Student: Which surface of the target does this binder cover?

Tutor: The target is the sulfur carrier subunit of a bacterial molybdopterin synthase. The site spans several strands, the loops beside them and a short stretch of helix, mixing hydrophobic and charged side chains. Every structure and change in binding here is computed, and none is measured.

Student: The target sequence is: MGRQHAPRAHRRRARARGGLVAVLRLFASAREAAGTARDEIPGGTVDAVLDVARQRYGDGFAAVLDTCRVWVNGEPADGGDAVGADDEVAVLPPVSGGA

The starting minibinder, 91 residues long, is: MSVEEELRKLRRDLEFLEDMFRAYLPQFNLYVEIFEEVKRRIEAGEATEEVLRELEHYARKIEEYFDALQEILKFIRRAERRIAEAERRLQ

Structure prediction before any mutation:
């Protein structure tokens, strides 16, 4: 089943680490702390993606992230789980204290 | 993993997701209420730059929490489908 799409665009995602990115989705207080709802980060493991995010967004984001649950493609994820191109890493924080 | 073990995991995941939905929904509702109050101030003629910035701010908060609620619902539906499938395998 070798279905070819746009000739050049489809094959770029098969490149080594530099060309394979996971999509990071940030919600609620995580979105607020990062200043963005979405990022593209080199794949690897969930922990590797989140480490890059900590470096990009700083200590305020890192503190929020420590309270969050992380989901990959709609399933709960562990830090060692593999992530790559076409994977979506969702960061869902607890609702901050407002009622 | 046995089907029984899978079901226990899926049910715990579903419970967690339902708890998250219940936590997020009141916050979403609060932002909607504040947005409506700011909108009423504008309708009453209080269209200062500050009030307009408040409107924009709370519109963004509503969108932010709506996106989160939608994602949680997608995860709930996926867990429900997997539970139904696993239950059929036990019959």
């Amino acid at each position: 089943m070798g279905r070819q799409h746009a000739p050049r665009a489809h094959r770029r995602r098969a490149r080594a680490r530099g060309g394979l990115v996971a999509v990071l989705r940030l919600f609620a207080s995580a979105r607020e702390a990062a200043g963005t709802a979405r990022d593209e980060i080199p794949g690897g493991t969930v922990d590797a993606v989140l480490d890059v995010a900590r470096q990009r967004y700083g200590d305020g984001f890192a503190a929020v992230l420590d309270t969050c649950r992380v989901w990959v493609n709609g399933e709960p994820a562990d830090g060692g789980d593999a992530v790559g191109a076409d994977d979506e890493v969702a960061v869902l924080p607890p609702v901050s204290g407002g009622a | 993993m046995s089907v029984e073990e899978e079901l226990r995991k899926l049910r715990r995941d579903l419970e967690f997701l339902e708890d998250m939905f219940r936590a997020y929904l009141p916050q979403f509702n609060l932002y909607v209420e504040i947005f409506e109050e700011v909108k009423r101030r504008i309708e009453a003629g209080e269209a200062t730059e500050e009030v307009l910035r408040e409107l924009e701010h709370y519109a963004r908060k509503i969108e932010e929490y709506f996106d989160a609620l939608q994602e949680i619902l997608k995860f709930i539906r996926r867990a429900e489908r997997r539970i139904a499938e696993a239950e059929r395998r036990l019959q």

Following the binder swaps E71D/F75Q, both in helix 2, how does binding compare with the start?

Tutor: The start has no reliable bound pose, so its contacts are unknown. The mutant is predicted to bind worse. It cannot be placed reliably either, so contacts explain nothing, and neither swap can be blamed alone.

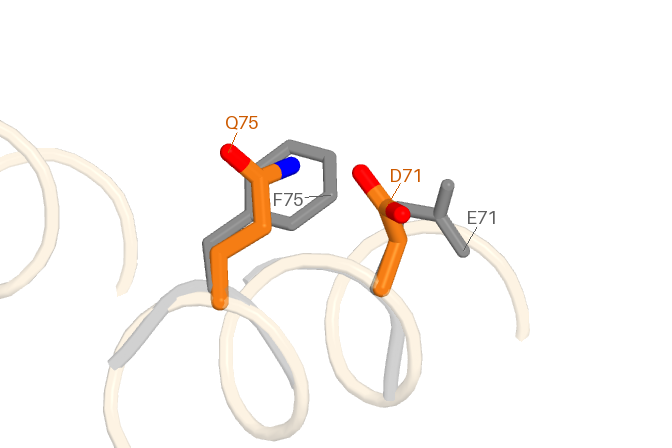
E71D/F75Q, with the old binder laid onto the new pose and no target residue near enough to draw; close-ups show old side chains in gray, new ones in orange and target residues in blue. In every panel, a dashed line is a polar contact in that particular model; a bond that most other predictions lack is treated as absent in the text.

Student: Would skipping Q27N, in helix 1, mean missing a better binder?

Tutor: Binder Q27 has no known partners at this stage. No, predicted binding declines. The amide is one carbon shorter, but with the pose still uncertain, the cause is unclear.

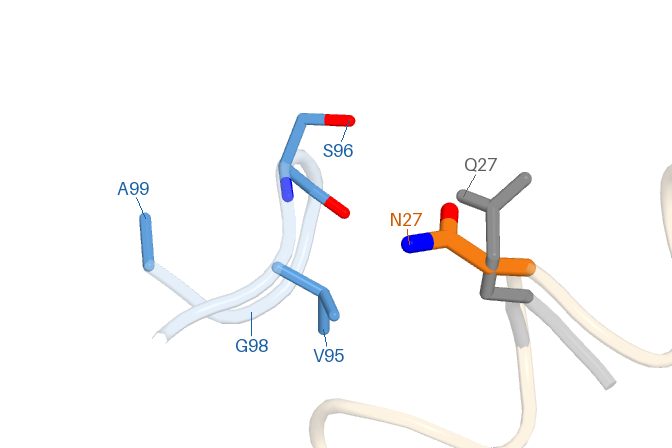
Q27N near target V95, S96, G98 and A99.

Student: What does E71M do to affinity?

Tutor: Again, the old contacts are unknown. Predicted affinity stays about the same, so the start remains the best design so far. This mutant does have a defined pose, with M71 against target R25, F27 and E88, but that brings no clear gain.

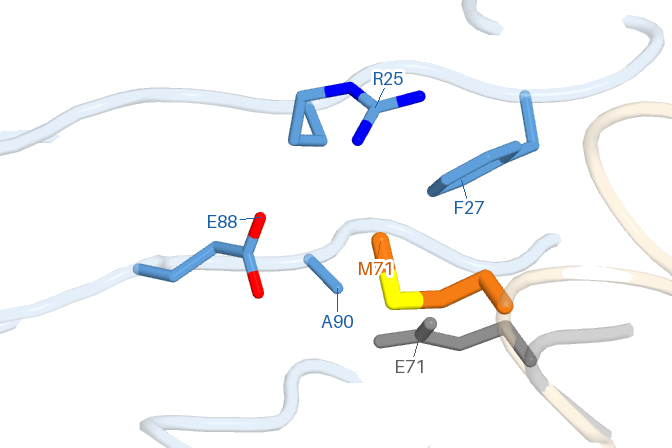
E71M with target R25, F27, E88 and A90.

Student: Does F16T, in helix 1, impair binding or help it?

Tutor: Binder F16 has no trustworthy contacts to go on. The swap greatly improves predicted binding and is carried forward. T16 rests against target R69 and W71 in a well-defined pose. Perhaps a small side chain fits beside those bulky residues where a phenyl ring gets in the way.

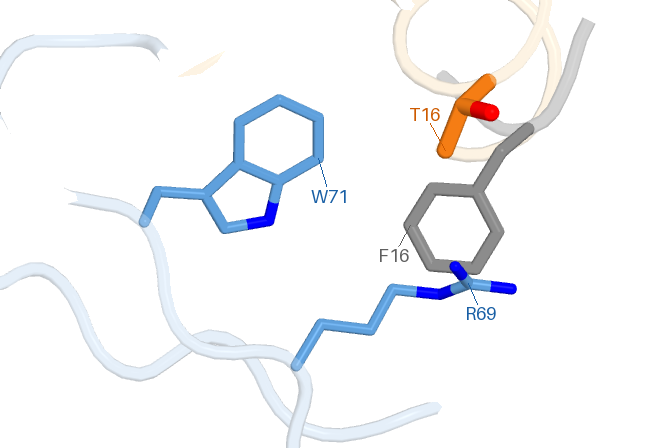
F16T with target R69 and W71.

Student: Does F75M bind more poorly or more strongly than the best design so far?

Tutor: Binder F75 lies against target W71, G74 and A90. The mutant is predicted to bind more poorly. M75 keeps target W71 and G74 but trades A90 for L92. A flexible chain probably covers this patch less well than a flat aromatic ring.

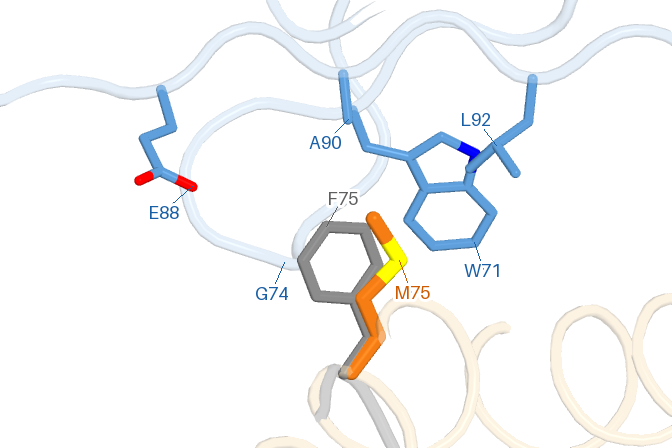
F75M with target W71, G74, E88, A90 and L92.

Student: How would you evaluate K9A/D67S?

Tutor: Binder K9, in helix 1, only grazes target E75 and P76, while D67, in helix 2, forms a salt bridge with target R31. Computed affinity decreases sharply. No reliable pose remains. Losing the bridge is a plausible cause, but the two swaps are not separated.

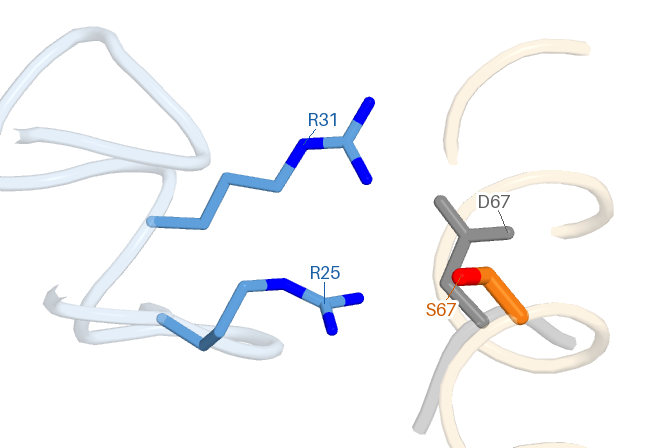
D67S, laid onto the earlier design's pose, with target R25 and R31.

Student: After Y24E, how does the binder compare?

Tutor: Binder Y24, in helix 1, sits against target A28 and V95 and hydrogen-bonds to the backbone of target P93. The mutant is predicted to bind far worse. Its pose becomes uncertain. Glutamate likely cannot replace either the ring's packing or the hydroxyl's reach, and it brings a charge to a nonpolar spot.

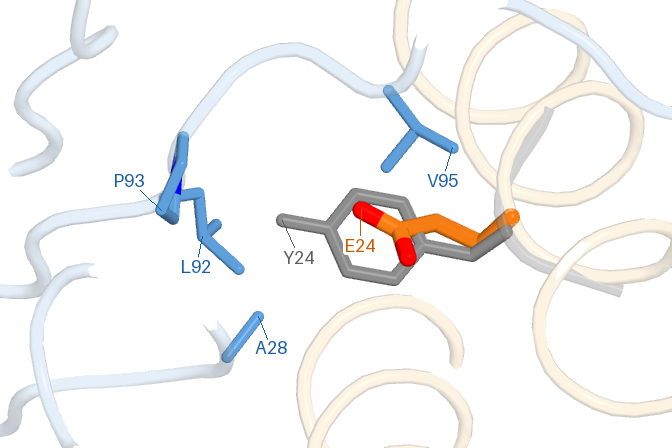
Y24E, laid onto the earlier design's pose, with target A28, L92, P93 and V95.

Student: If I pass over R78H, do I miss a better binder?

Tutor: Binder R78, in helix 2, hydrogen-bonds to the backbone of target N73 and forms a salt bridge with target E75. Yes, the mutant is predicted to bind better, and R78H is kept alongside F16T. H78 packs against target G74 and hydrogen-bonds to E75. The compact ring may fit this loop closely enough to outweigh the lost bridge.

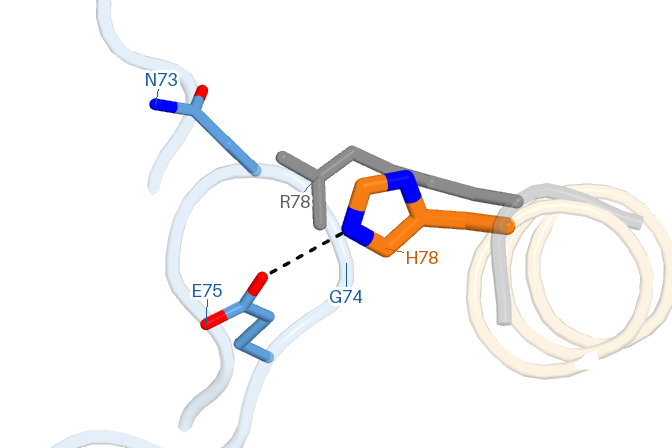
R78H with target N73, G74 and E75.

Student: What happens to affinity with E33A?

Tutor: Binder E33, in helix 1, makes no lasting contact with the target. Predicted affinity is essentially unchanged, and the swap is not kept. Alanine makes no steady contact either, which probably explains the indifference.

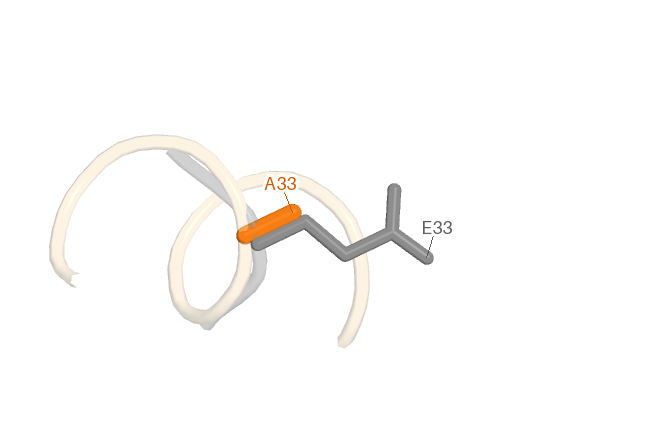
E33A, with no target residue near enough to draw.

Student: Does E63D hinder or help binding?

Tutor: Binder E63, in helix 2, forms a salt bridge with target R31. Modelled binding is left intact but no better, so E63 stays. D63 makes the same bridge, suggesting that either acid can reach.

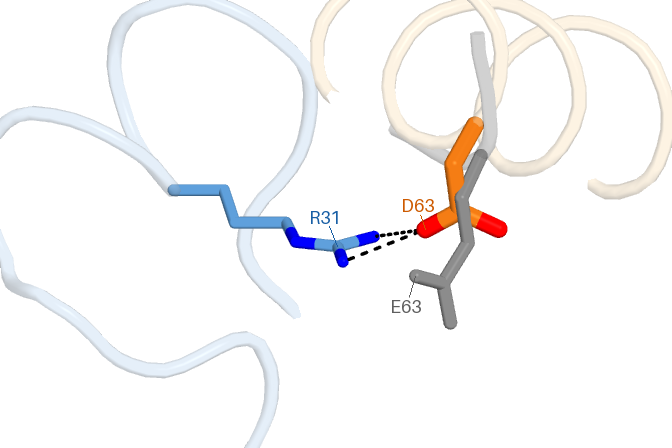
E63D with target R31.

Student: With F16T and R78H in place, is the E71M mutant a weaker or stronger binder?

Tutor: Here binder E71 forms a salt bridge with target R25 and touches F27, though it lies near the like-charged target E88. The mutant is predicted to be weaker. M71 keeps only target F27, and binder D67 also loses its bridge to R25. The swap is neutral in the starting design, so the charge may pay off only once the binder is well seated.

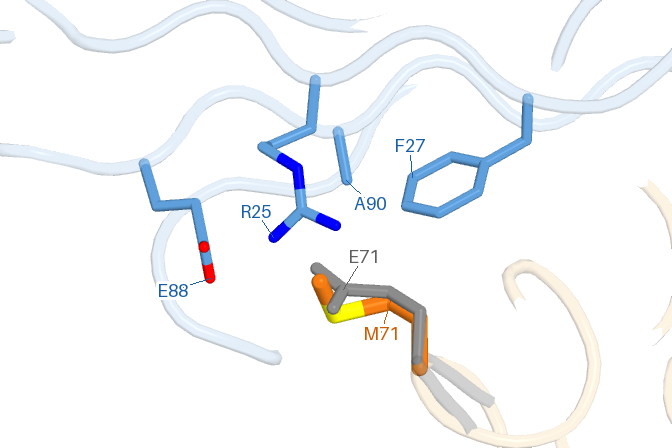
E71M with target R25, F27, E88 and A90.

Student: What is your assessment of F75M now that H78 is present?

Tutor: Binder F75 now touches target W71, G74, A90 and L92. Predicted affinity decreases again. M75 misses target A90, binder D67 loses target R25 and F27, and binder K74 loses its bridge to target E88. The ring may help position this whole stretch of helix.

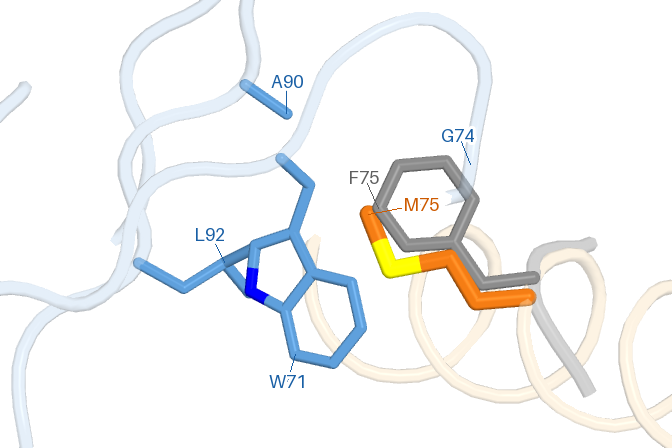
F75M with target W71, G74, A90 and L92.

Student: How does Y65W compare with the best design so far?

Tutor: Binder Y65, in helix 2, leans on target A28. The mutant is predicted to bind far worse. W65 still touches A28, but binder M20 loses target W71 and binder I72 loses target L92. The larger ring probably props the binder away from the target, spoiling packing elsewhere.

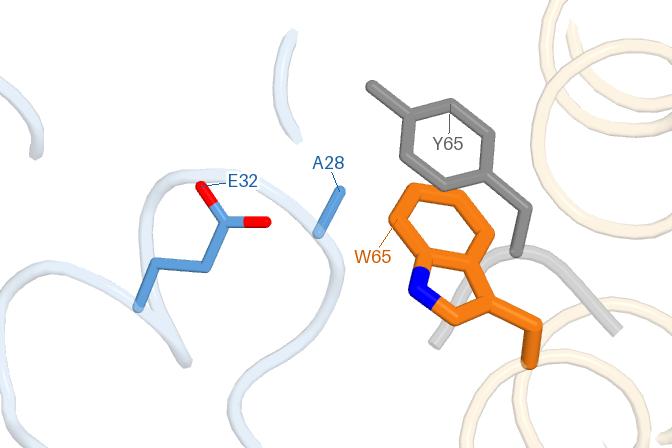
Y65W with target A28 and E32.

Student: Would leaving out L10M/F75M cost me a better binder?

Tutor: Binder L10, in helix 1, has no consistent target contact, while F75 covers target W71, G74, A90 and L92. No, predicted binding declines. M10 finds no steady partner, and M75 keeps only target W71 and L92. Binder R82 gains packing against target E75, but binder T16, M20 and D67 lose target W71, R69 and R25, respectively. F75M is the likely cause, since it is unfavorable alone.

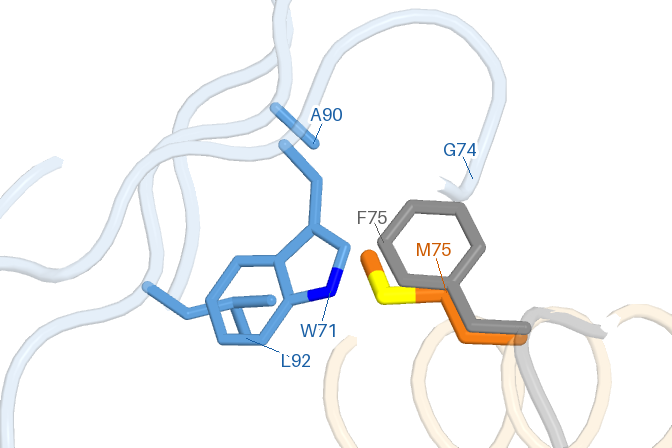
F75M, from L10M/F75M, with target W71, G74, A90 and L92.

Student: What does E71Y do to affinity?

Tutor: Binder E71 pairs with target R25 and rests on F27, close to E88. The swap greatly reduces predicted affinity. Y71 contacts target R25, F27 and A90 and hydrogen-bonds to E88, but the salt bridge is gone, as is the hydrogen bond from binder H78 to target E75. As with methionine, packing apparently cannot replace the charge, and the extra bulk may shift the helix.

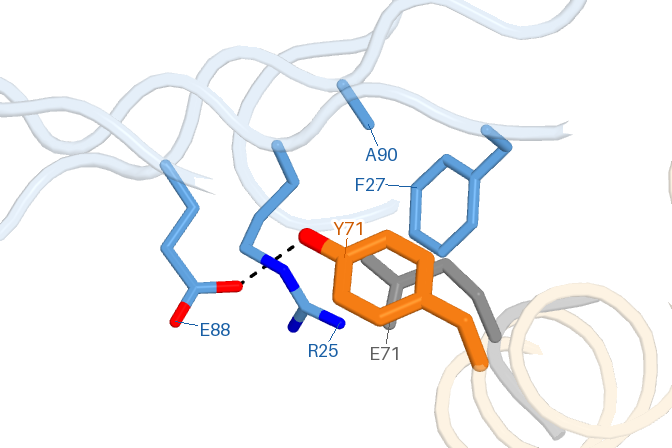
E71Y with target R25, F27, E88 and A90.

Student: Does D13A/A23E, in helix 1, impair or improve binding?

Tutor: Binder D13 lies against target P76, and A23 just brushes target V95. Predicted binding improves, and both swaps are carried forward. A13 keeps P76, and E23 packs more fully against V95. Binder H78 gains packing against target E75, although binder D67 loses its bridge to target R25. Alanine may suit proline better than an acid does, and glutamate's longer stem may reach the valine, but neither swap can be credited alone.

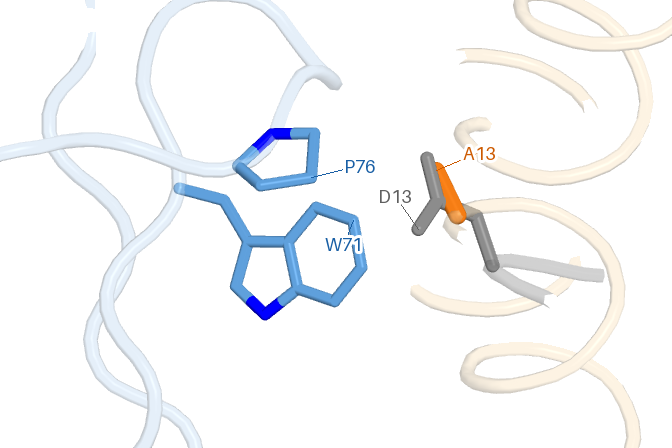
D13A with target W71 and P76.

Student: How would you evaluate E64K/R82K, in helix 2?

Tutor: Binder E64 lies against target R31 and E32, despite sharing E32's charge, and binder R82 forms a salt bridge with target E75. Computed affinity decreases steeply. The mutant has no dependable pose. K64 might be repelled by target R31, or K82 might pair less well with E75; their effects cannot be separated.

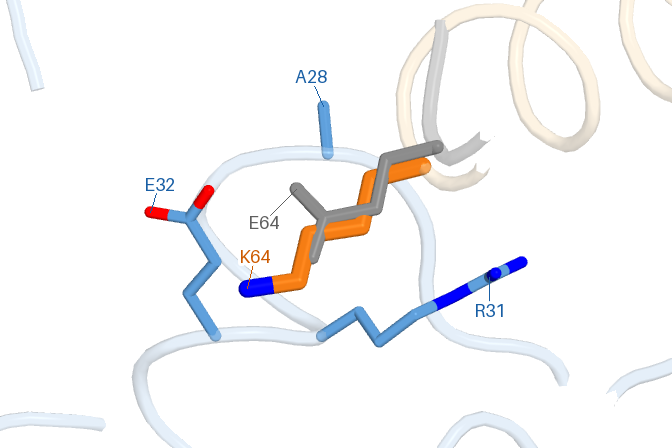
E64K, laid onto the earlier design's pose, with target A28, R31 and E32.

Student: Which design is best overall?

Tutor: The one carrying D13A/F16T/A23E/R78H. It is predicted to bind far better than the start, with a confidently modelled interface. Its sequence is: MSVEEELRKLRRALETLEDMFREYLPQFNLYVEIFEEVKRRIEAGEATEEVLRELEHYARKIEEYFDALQEILKFIRHAERRIAEAERRLQ

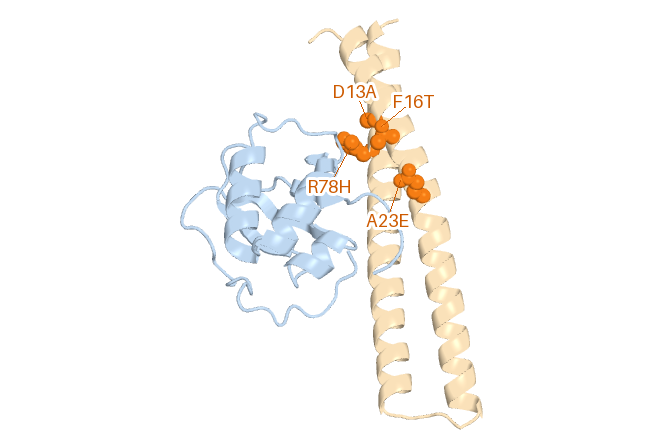
The final complex, with the target in pale blue, the binder in pale orange and the side chains of D13A/F16T/A23E/R78H as orange spheres.

Student: So what does this target want from a binder?

Tutor: The predictions favor two helices covering a hydrophobic center, with matching charges around it. On binder helix 1, they favor small threonine over phenylalanine at 16, against target R69 and W71, and tyrosine at 24, for target A28, V95 and the P93 backbone. Binder A13 and E23 are favored as a pair.

On helix 2, they favor phenylalanine at 75, over target W71, G74, A90 and L92, histidine at 78, by target G74 and E75, and tyrosine at 65, against target A28. Binder L17, M20, A68 and I72 complete the modelled core, though no swap tests them. Around it, binder E71 and D67 supply acids for target R25 and R31, while binder K61, K74 and R82 meet target E32, E88 and E75.

The predictions argue against extra bulk at binder position 65, an acid at 24, methionine at 75, and trading the charge at 71 for packing. They also disfavor K9A/D67S and E64K/R82K as pairs. A swap that keeps or adds local contacts can still lower predicted binding, so each is best judged across the whole interface.